Changing a minibinder against a DtxR-type protein

The starting design is a helical minibinder of 63 residues, and it has no well-defined seat on its target: the modelling cannot place it with confidence. The target is an HTH DtxR-type domain-containing protein from the Terrabacteria group, possibly a single domain of it. All structures here are computed, and each effect on binding is a prediction drawn from the modelled interface, with nothing measured.

Target: MTSSELNYLIKLDLLRKDNEIVRMTMLAKEAGVSKPSMLQALEKFEKMNILKKDDKNILFTEEGKKMFDDYKLLVDYIANHFIAHCHTKVEQALDDAINAVCAVSDECRNGLTNFIKQMVRK

Starting design: SEELKILDNMMFAYIMASIGSAVYIKGLKEAGVDPELTEKIDSALNEILDEMKKATEEYHDSI

Folding the sequences together gives this model.
């Protein structure tokens, strides 16, 4: 998953908290990208079974939500430390955390996510 | 508490070291650096990361 793709999913998650219906044009505006670029990303997410459409409404699949929640856990953990230690603004800390998470393999990312879950649950 | 803050900073340092190590090794491979040297560095980094993880877990267990 690319940093841009993860950013799109984060924006979708935020929009879905405040909106019953999230359309492609709303997501493209929130992500600051062109409609053709967002359409291309949505087609990829559907092929990967991450997102689904119900008419014009963009939704996470159950599988996609589980995968996204793991990415979001790691992104939020890292972003909070960037804010605390580097005094970066929230938006910059989020961007930096997204880039860090997307720089590694799925295997590495899953190991780090499991490490956080193990340490929190004790 | 101060102990939980110390633990959280150790966890963060381990996470960032793991990401940095993976990115560095990927760079060596993409740049075509001598595969034998690349594997030696990768092995050494993983040994250090394993010890950092172990030390973090032992501290967590102690508090």
């Amino acid at each position: 998953m690319t940093s841009s793709e993860l950013n799109y999913l984060i924006k979708l998650d935020l929009l879905r908290k405040d909106n019953e219906i999230v359309r492609m044009t709303m997501l493209a505006k929130e992500a600051g990208v062109s409609k053709p670029s967002m359409l291309q990303a949505l087609e990829k997410f559907e092929k990967m079974n991450i997102l689904k459409k119900d008419d014009k409404n963009i939704l996470f699949t159950e599988e996609g939500k589980k995968m996204f929640d793991d990415y979001k856990l790691l992104v939020d953990y890292i972003a909070n430390h960037f804010i605390a230690h580097c005094h970066t603004k929230v938006e910059q800390a989020l961007d930096d955390a997204i880039n860090a998470v997307c720089a590694v393999s799925d295997e590495c990312r899953n190991g780090l996510t499991n490490f956080i879950k193990q340490m929190v649950r004790k | 508490s101060e102990e939980l803050k110390i633990l959280d900073n150790m966890m963060f340092a381990y996470i960032m070291a793991s990401i940095g190590s993976a990115v560095y090794i990927k760079g060596l491979k993409e740049a075509g650096v001598d595969p034998e040297l690349t594997e030696k560095i990768d092995s050494a980094l993983n040994e250090i990361l394993d010890e950092m993880k172990k030390a973090t877990e032992e501290y967590h267990d102690s508090i």

Each mutant is built from the best design so far, the incumbent, and compared with it. Changes are always in the binder, and residues numbered above 63 belong to the target.

We begin in the binder's first helix with M to I at position 11 and I to V at position 15. With the start unplaced, none of its residues has known partners. Predicted binding is about the same. The mutant is also unplaced, so these two branched side chains are not enough to settle it.

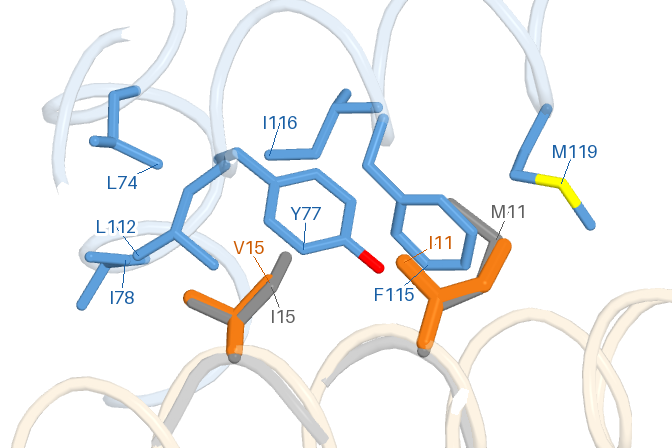
M to I at position 11 and I to V at position 15 near target Y77, I78 and I116, with old side chains gray, new ones orange and target residues blue. Each close-up shows one of several predicted models, with close polar atoms joined by dashes; only those that persist from model to model count as bonds in the text.

Next comes F to A at position 12, which trades an aromatic ring in the first helix for a methyl group. This leaves predicted binding essentially unchanged, and the binder's position stays uncertain.

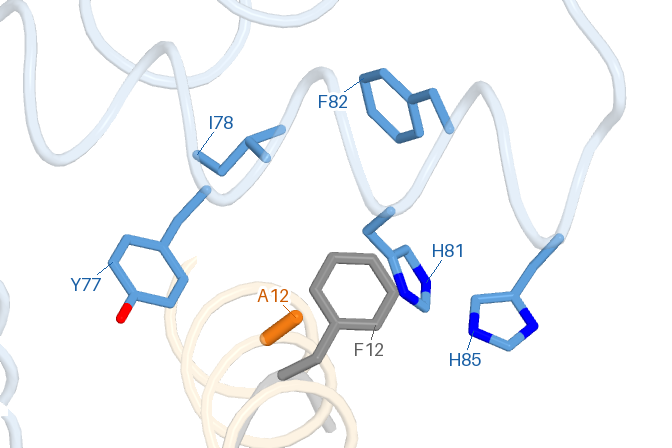
F to A at position 12, with target Y77, H81 and H85.

M to I at position 11 is now tried alone, replacing a flexible side chain with a stiffer one. Predicted binding hardly moves, and no reliable pose appears.

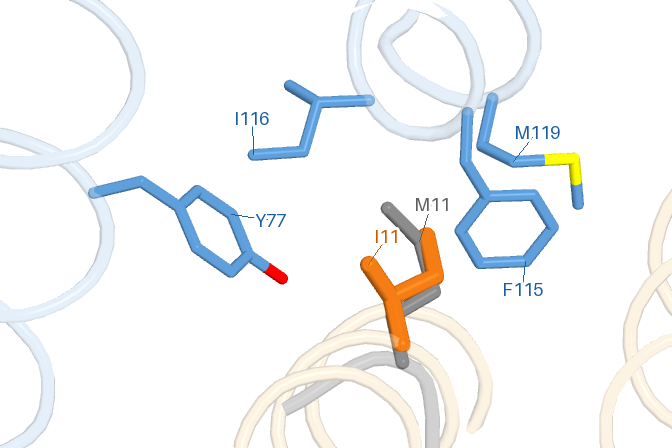
M to I at position 11, with target Y77, I116 and M119.

Four changes in the first helix follow: D to T at position 8, N to I at position 9, F to L at position 12 and I to L at position 15. Predicted binding is weaker. The helix has become more hydrophobic, but without a trustworthy pose we cannot trace the loss to any contact.

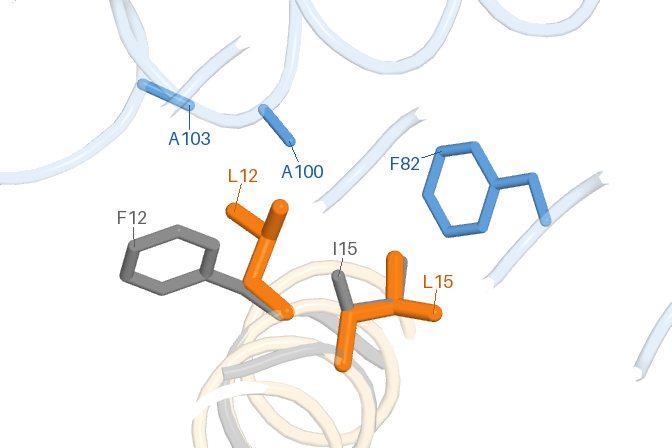
I to L at position 15 and F to L at position 12, with the old binder laid onto the new pose near target F82, A100 and A103.

Another mutant takes D to S at position 8 and, in the second helix, H to F at position 60. No real difference in predicted binding results. Removing an acid and adding a hydrophobic ring leaves the binder unplaced.

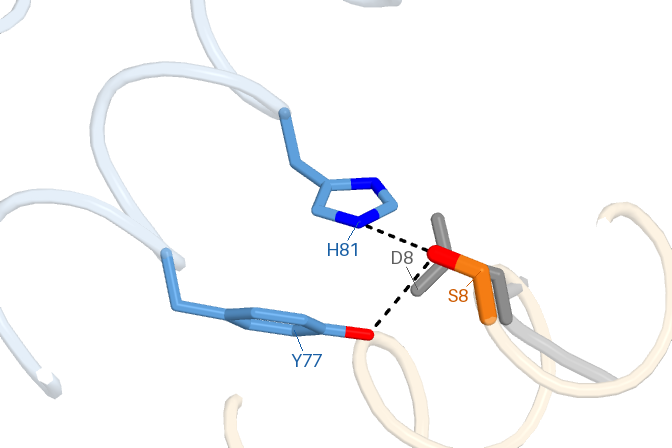
D to S at position 8, with target Y77 and H81.

S to N at position 18 is paired with D to A at position 61, again one change per helix. Predicted binding stays level, and the pose is still unresolved.

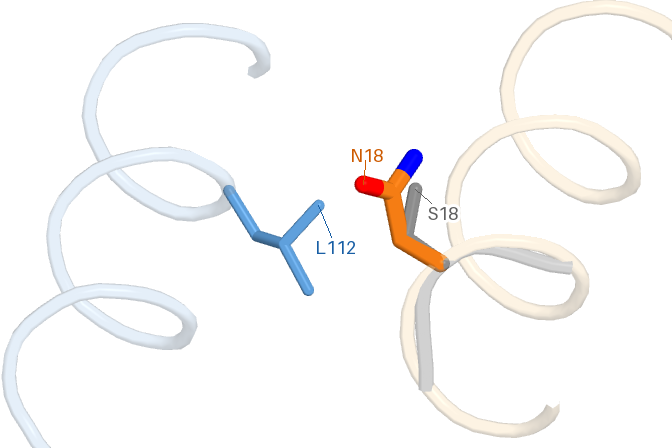
S to N at position 18, with target L112.

Now take F to L at position 12, I to A at position 15, A to V at position 22 and K to F at position 53. The result is weaker predicted binding, with no dependable contacts to explain it. The starting design remains the incumbent.

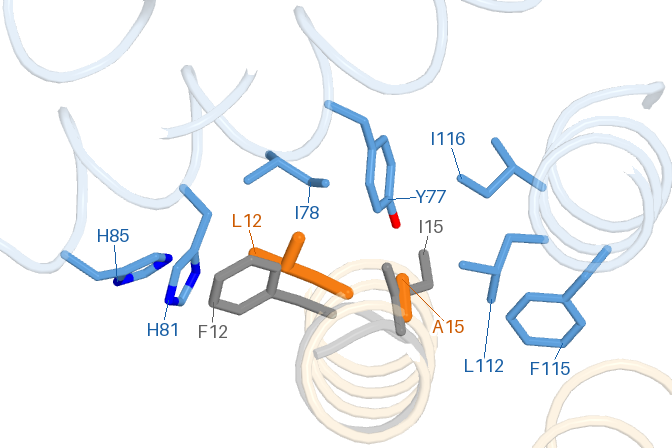
F to L at position 12 and I to A at position 15, with target I78, H81 and L112.

The next mutant combines M to I at position 11, F to A at position 12, I to V at position 15 and H to R at position 60. Predicted binding is stronger, and this becomes the incumbent. A clear pose emerges, with I11 against the target's Y77 and M119, A12 against H81, and V15 among I78, L112 and I116. R60 lies along M119 and K122 and hydrogen bonds to the backbone of M119. Compact side chains may let the first helix approach closely while arginine holds the second. The first three changes did little in smaller sets, and arginine has not been tried alone, so the credit belongs to the combination.

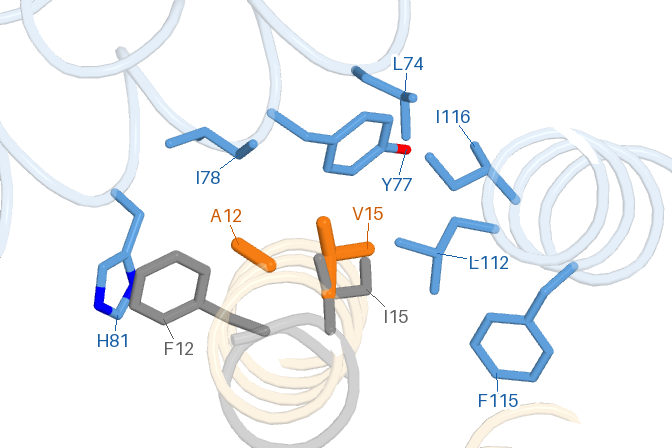
I to V at position 15 and F to A at position 12, with target I78, H81, L112 and I116.

On this background come A to M at position 12, K to W at position 53, T to Y at position 56 and R to Q at position 60. A12 touches the target's H81, K53 and T56 touch F115, and R60 holds M119 and K122. Predicted binding is far weaker, and the pose dissolves. Three larger side chains may crowd the interface, though losing the arginine could also be responsible.

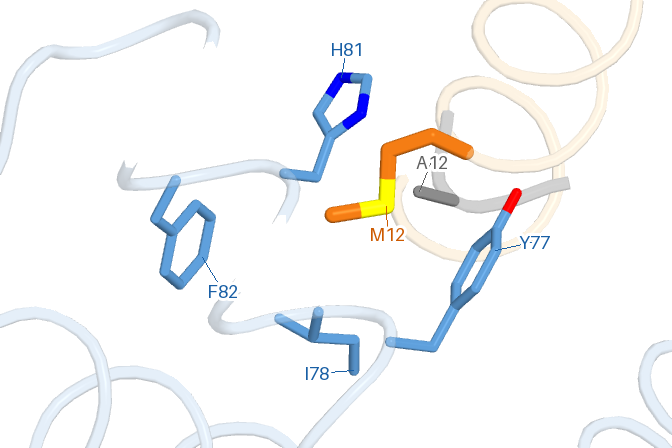
A to M at position 12, with target Y77, I78, H81 and F82.

D to Y at position 61 alters a second-helix residue with no lasting hold on the target. Predicted binding comes out weaker, even though Y61 hydrogen bonds to the target's Q118 and rests on M119. The contacts do not explain the loss, a reminder that adding them need not improve a design.

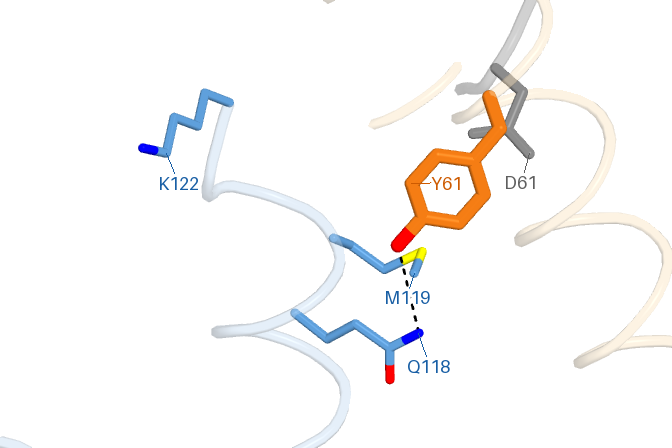
D to Y at position 61, with target Q118, M119 and K122.

R to M at position 60 replaces the residue that meets the target's K122 and bonds to the backbone of M119. Predicted binding is much weaker, and the binder can no longer be placed. Methionine keeps a long, flexible chain but has no charge or side-chain hydrogen bond donor, so arginine's polar tip probably matters.

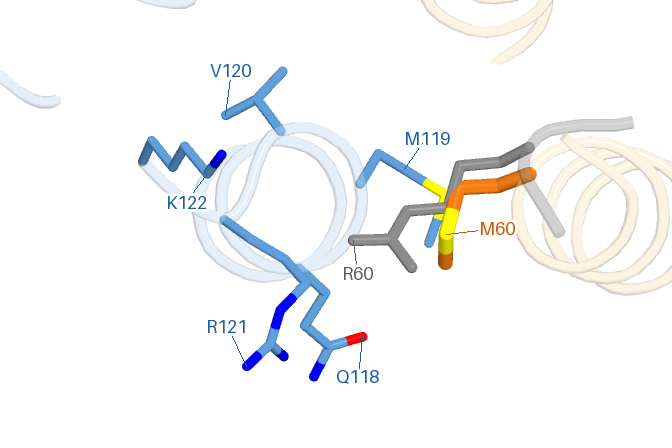
R to M at position 60, with target M119, R121 and K122.

T to V at position 38 swaps a hydroxyl for a methyl at a second-helix site that makes no regular contact with the target. Predicted binding is far stronger, giving a new incumbent. V38 also stays clear of the target, but elsewhere the binder's N9 gains a hydrogen bond to H85. The effect seems indirect: valine might steady the binder's own fold, although the contacts cannot show this.

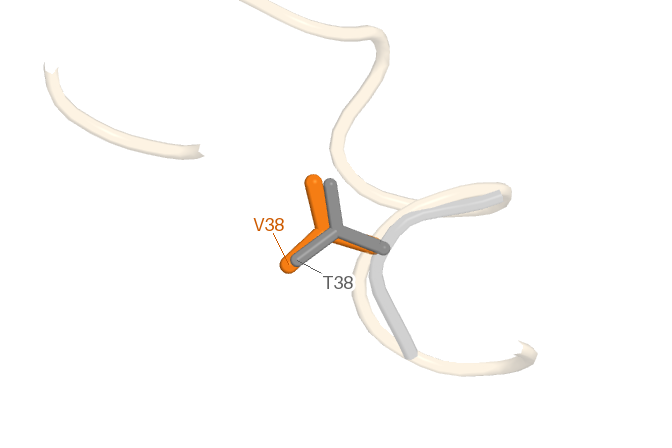
T to V at position 38, with no target residue near enough to draw.

Consider L to Q at position 7, A to R at position 22, K to L at position 53 and E to P at position 57. L7 grazes the target's M119 and A22 grazes V104, while K53 leans on F115 and E57 on both F115 and M119. Far weaker binding is predicted, with no clear pose left. Proline is a natural suspect because it interrupts a helix's backbone hydrogen bonds, but it is not tested alone.

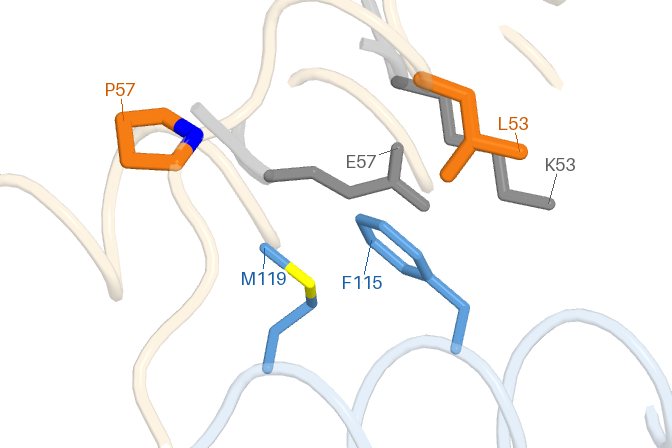
E to P at position 57 and K to L at position 53, with target F115 and M119.

Chemically conservative changes come next: Y to F at position 14, I to L at position 19, T to V at position 56 and E to D at position 57. Y14 touches the target's L112 and F115, I19 touches A100, V104 and L112, and T56 and E57 both cover F115 and M119. Together they make predicted binding much weaker. V56 keeps its partners, but F14 and L19 both lose L112, and the shorter D57 only brushes M119. The binder's S18 also leaves L112, A12 leaves H81, and N9 loses its bond to H85. The fit appears to depend on exact shape and reach.

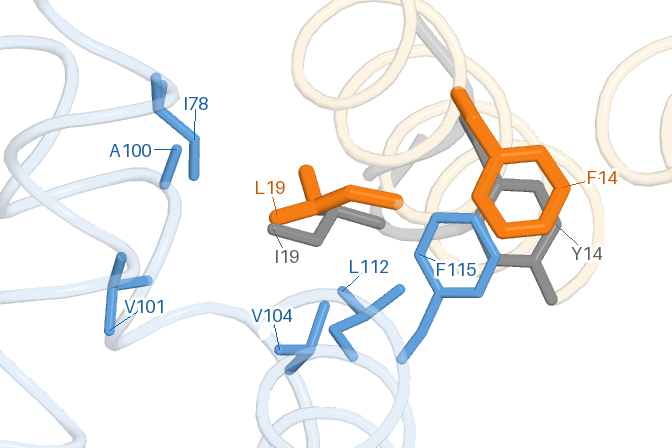
I to L at position 19 and Y to F at position 14, with target A100, V104, L112 and F115.

I to M at position 11 restores the starting residue and comes with D to E at position 50. I11 sits among the target's Y77, I116 and M119, while D50 has no consistent partner. Predicted binding is weaker by a wide margin. M11 keeps those neighbors and adds F115, and E50 stays off the target, but Y14 loses L112 and R60 loses its backbone bond. The longer methionine may nudge the helices out of position, though a role for E50 cannot be excluded.

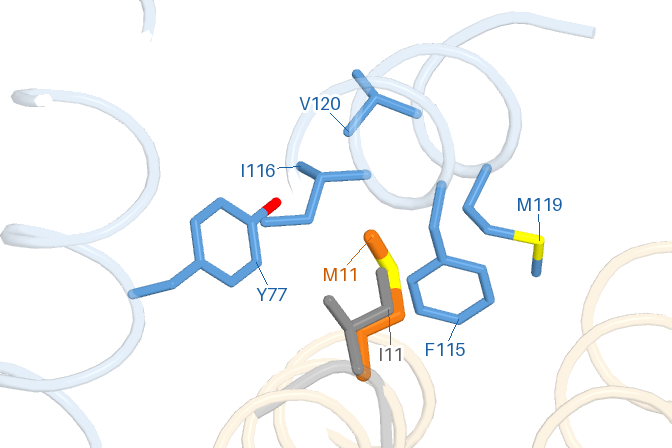
I to M at position 11, with target Y77, F115, I116 and M119.

The following mutant carries D to R at position 8, N to D at position 9, Y to M at position 14 and K to F at position 53. D8 hydrogen bonds to the target's Y77 and N9 to H85, while Y14 touches L112 and F115, and K53 touches F115. Here predicted binding is weaker. R8 touches Y77 without the bond, D9 keeps the bond to H85 and nestles against it, and M14 retains only F115. F53 adds M119 and V15 reaches F115, but S18 leaves L112, T56 leaves F115 and R60 loses its backbone bond. These losses may outweigh the new packing.

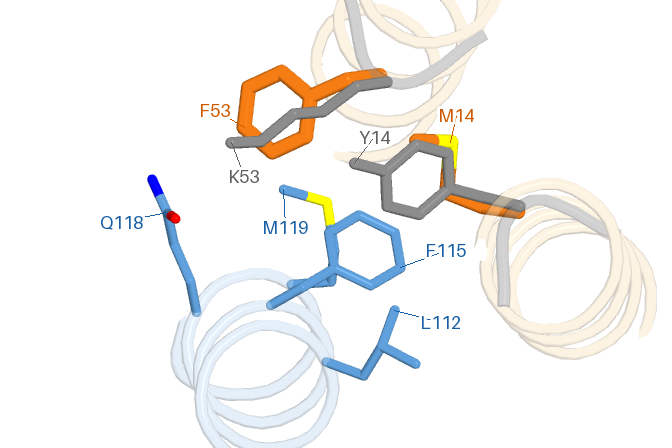
K to F at position 53 and Y to M at position 14, with target L112, F115 and M119.

V to N at position 15 changes a residue lying against the target's I78 and I116. Predicted binding is far weaker, and the pose is lost. An amide buried here would probably give up water without finding hydrogen bond partners among these hydrocarbon side chains.

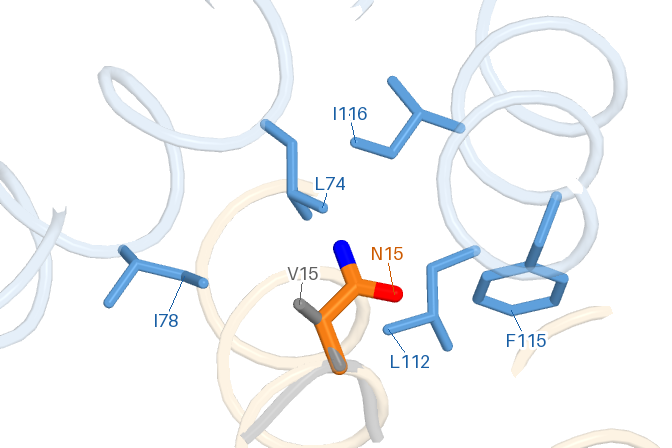
V to N at position 15, with target I78, L112 and I116.

N to D at position 9 returns, this time with A to Q at position 13. N9 bonds to the target's H85, and A13 has no persistent contact. Stronger binding is predicted, so the mutant takes over as incumbent. D9 both bonds to H85 and lies against it, Q13 just reaches H81, and V15 regains L112. A carboxylate can be a good partner for histidine, especially a protonated one. However, D9 also appeared in a losing mutant, and neither change is isolated.

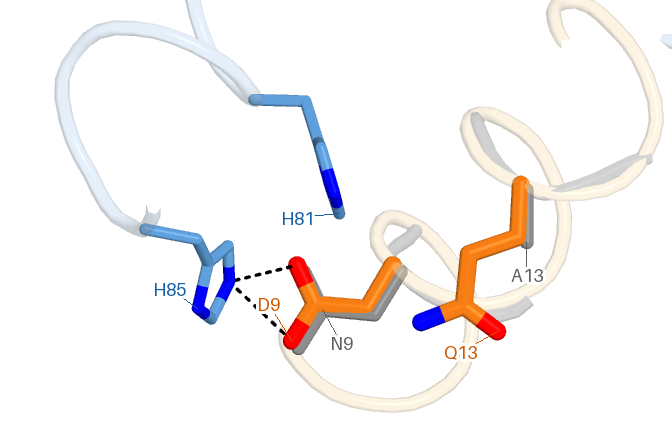
N to D at position 9 and A to Q at position 13, with target H81 and H85.

Now come I to Q at position 11, M to F at position 16, S to T at position 18 and R to S at position 60. I11 touches the target's Y77, I116 and M119, M16 touches I78, H81 and F82, S18 touches L112, and R60 touches M119. The mutant's predicted binding is much weaker. F16 and T18 keep their partners, but Q11 trades Y77 and I116 for F115, and S60 falls out of contact. Although V15 now meets Y77 and the backbone of A12 bonds to it, D8 leaves Y77 and D9 loses its bond to H85. A polar residue in a hydrophobic site and the missing arginine are both plausible causes.

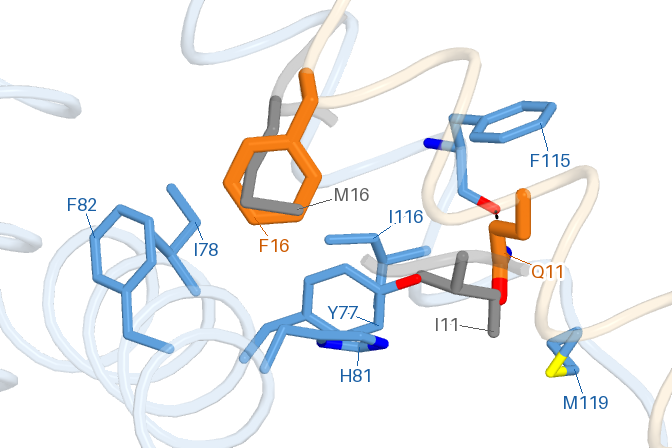
I to Q at position 11 and M to F at position 16, with target Y77, I78, F82 and I116.

The best design overall is therefore the incumbent carrying D9, I11, A12, Q13, V15, V38 and R60. Its interface is modelled with confidence, and its predicted binding is far stronger than that of the start.

Final design: SEELKILDDMIAQYVMASIGSAVYIKGLKEAGVDPELVEKIDSALNEILDEMKKATEEYRDSI

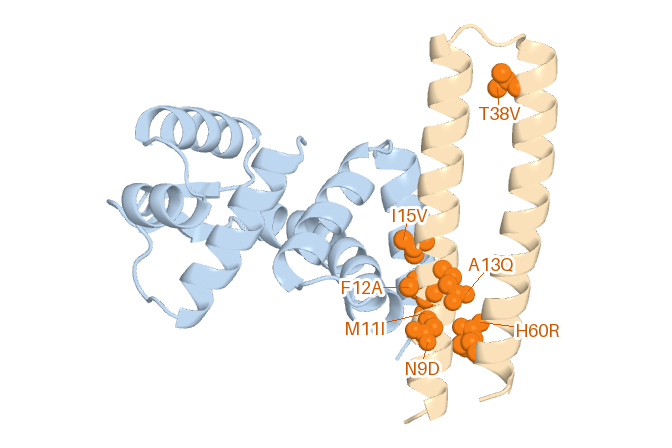
The whole final complex, with the target pale blue, the binder pale orange and the side chains that differ from the start as orange spheres.

The predictions favor a first helix that fits closely against the target's largely hydrophobic, helical surface. They favor branched hydrocarbon side chains at binder positions 11 and 15, with isoleucine against Y77, I116 and M119 and valine against I78, L112 and I116. Small A12 sits beside Y77 and H81. Around these, the favored design keeps Y14, S18 and I19 on L112, with I19 also reaching A100 and V104, and M16 on I78, H81 and F82. At the polar edge, D8 and D9 supply hydrogen bond partners for Y77 and H85.

On the second helix, the predictions favor K53, T56 and E57 lying across the target's F115 and M119, and arginine at position 60, although R60 touches M119 without its earlier backbone bond in the final model. Away from the interface, they favor valine over threonine at position 38. Single changes argue against asparagine at position 15, methionine at position 60 and tyrosine at position 61. With less certainty, since they came in groups, the predictions also disfavor methionine or glutamine at position 11, larger side chains at positions 12, 53 and 56, proline at position 57, and swaps that loosen the packing around L112.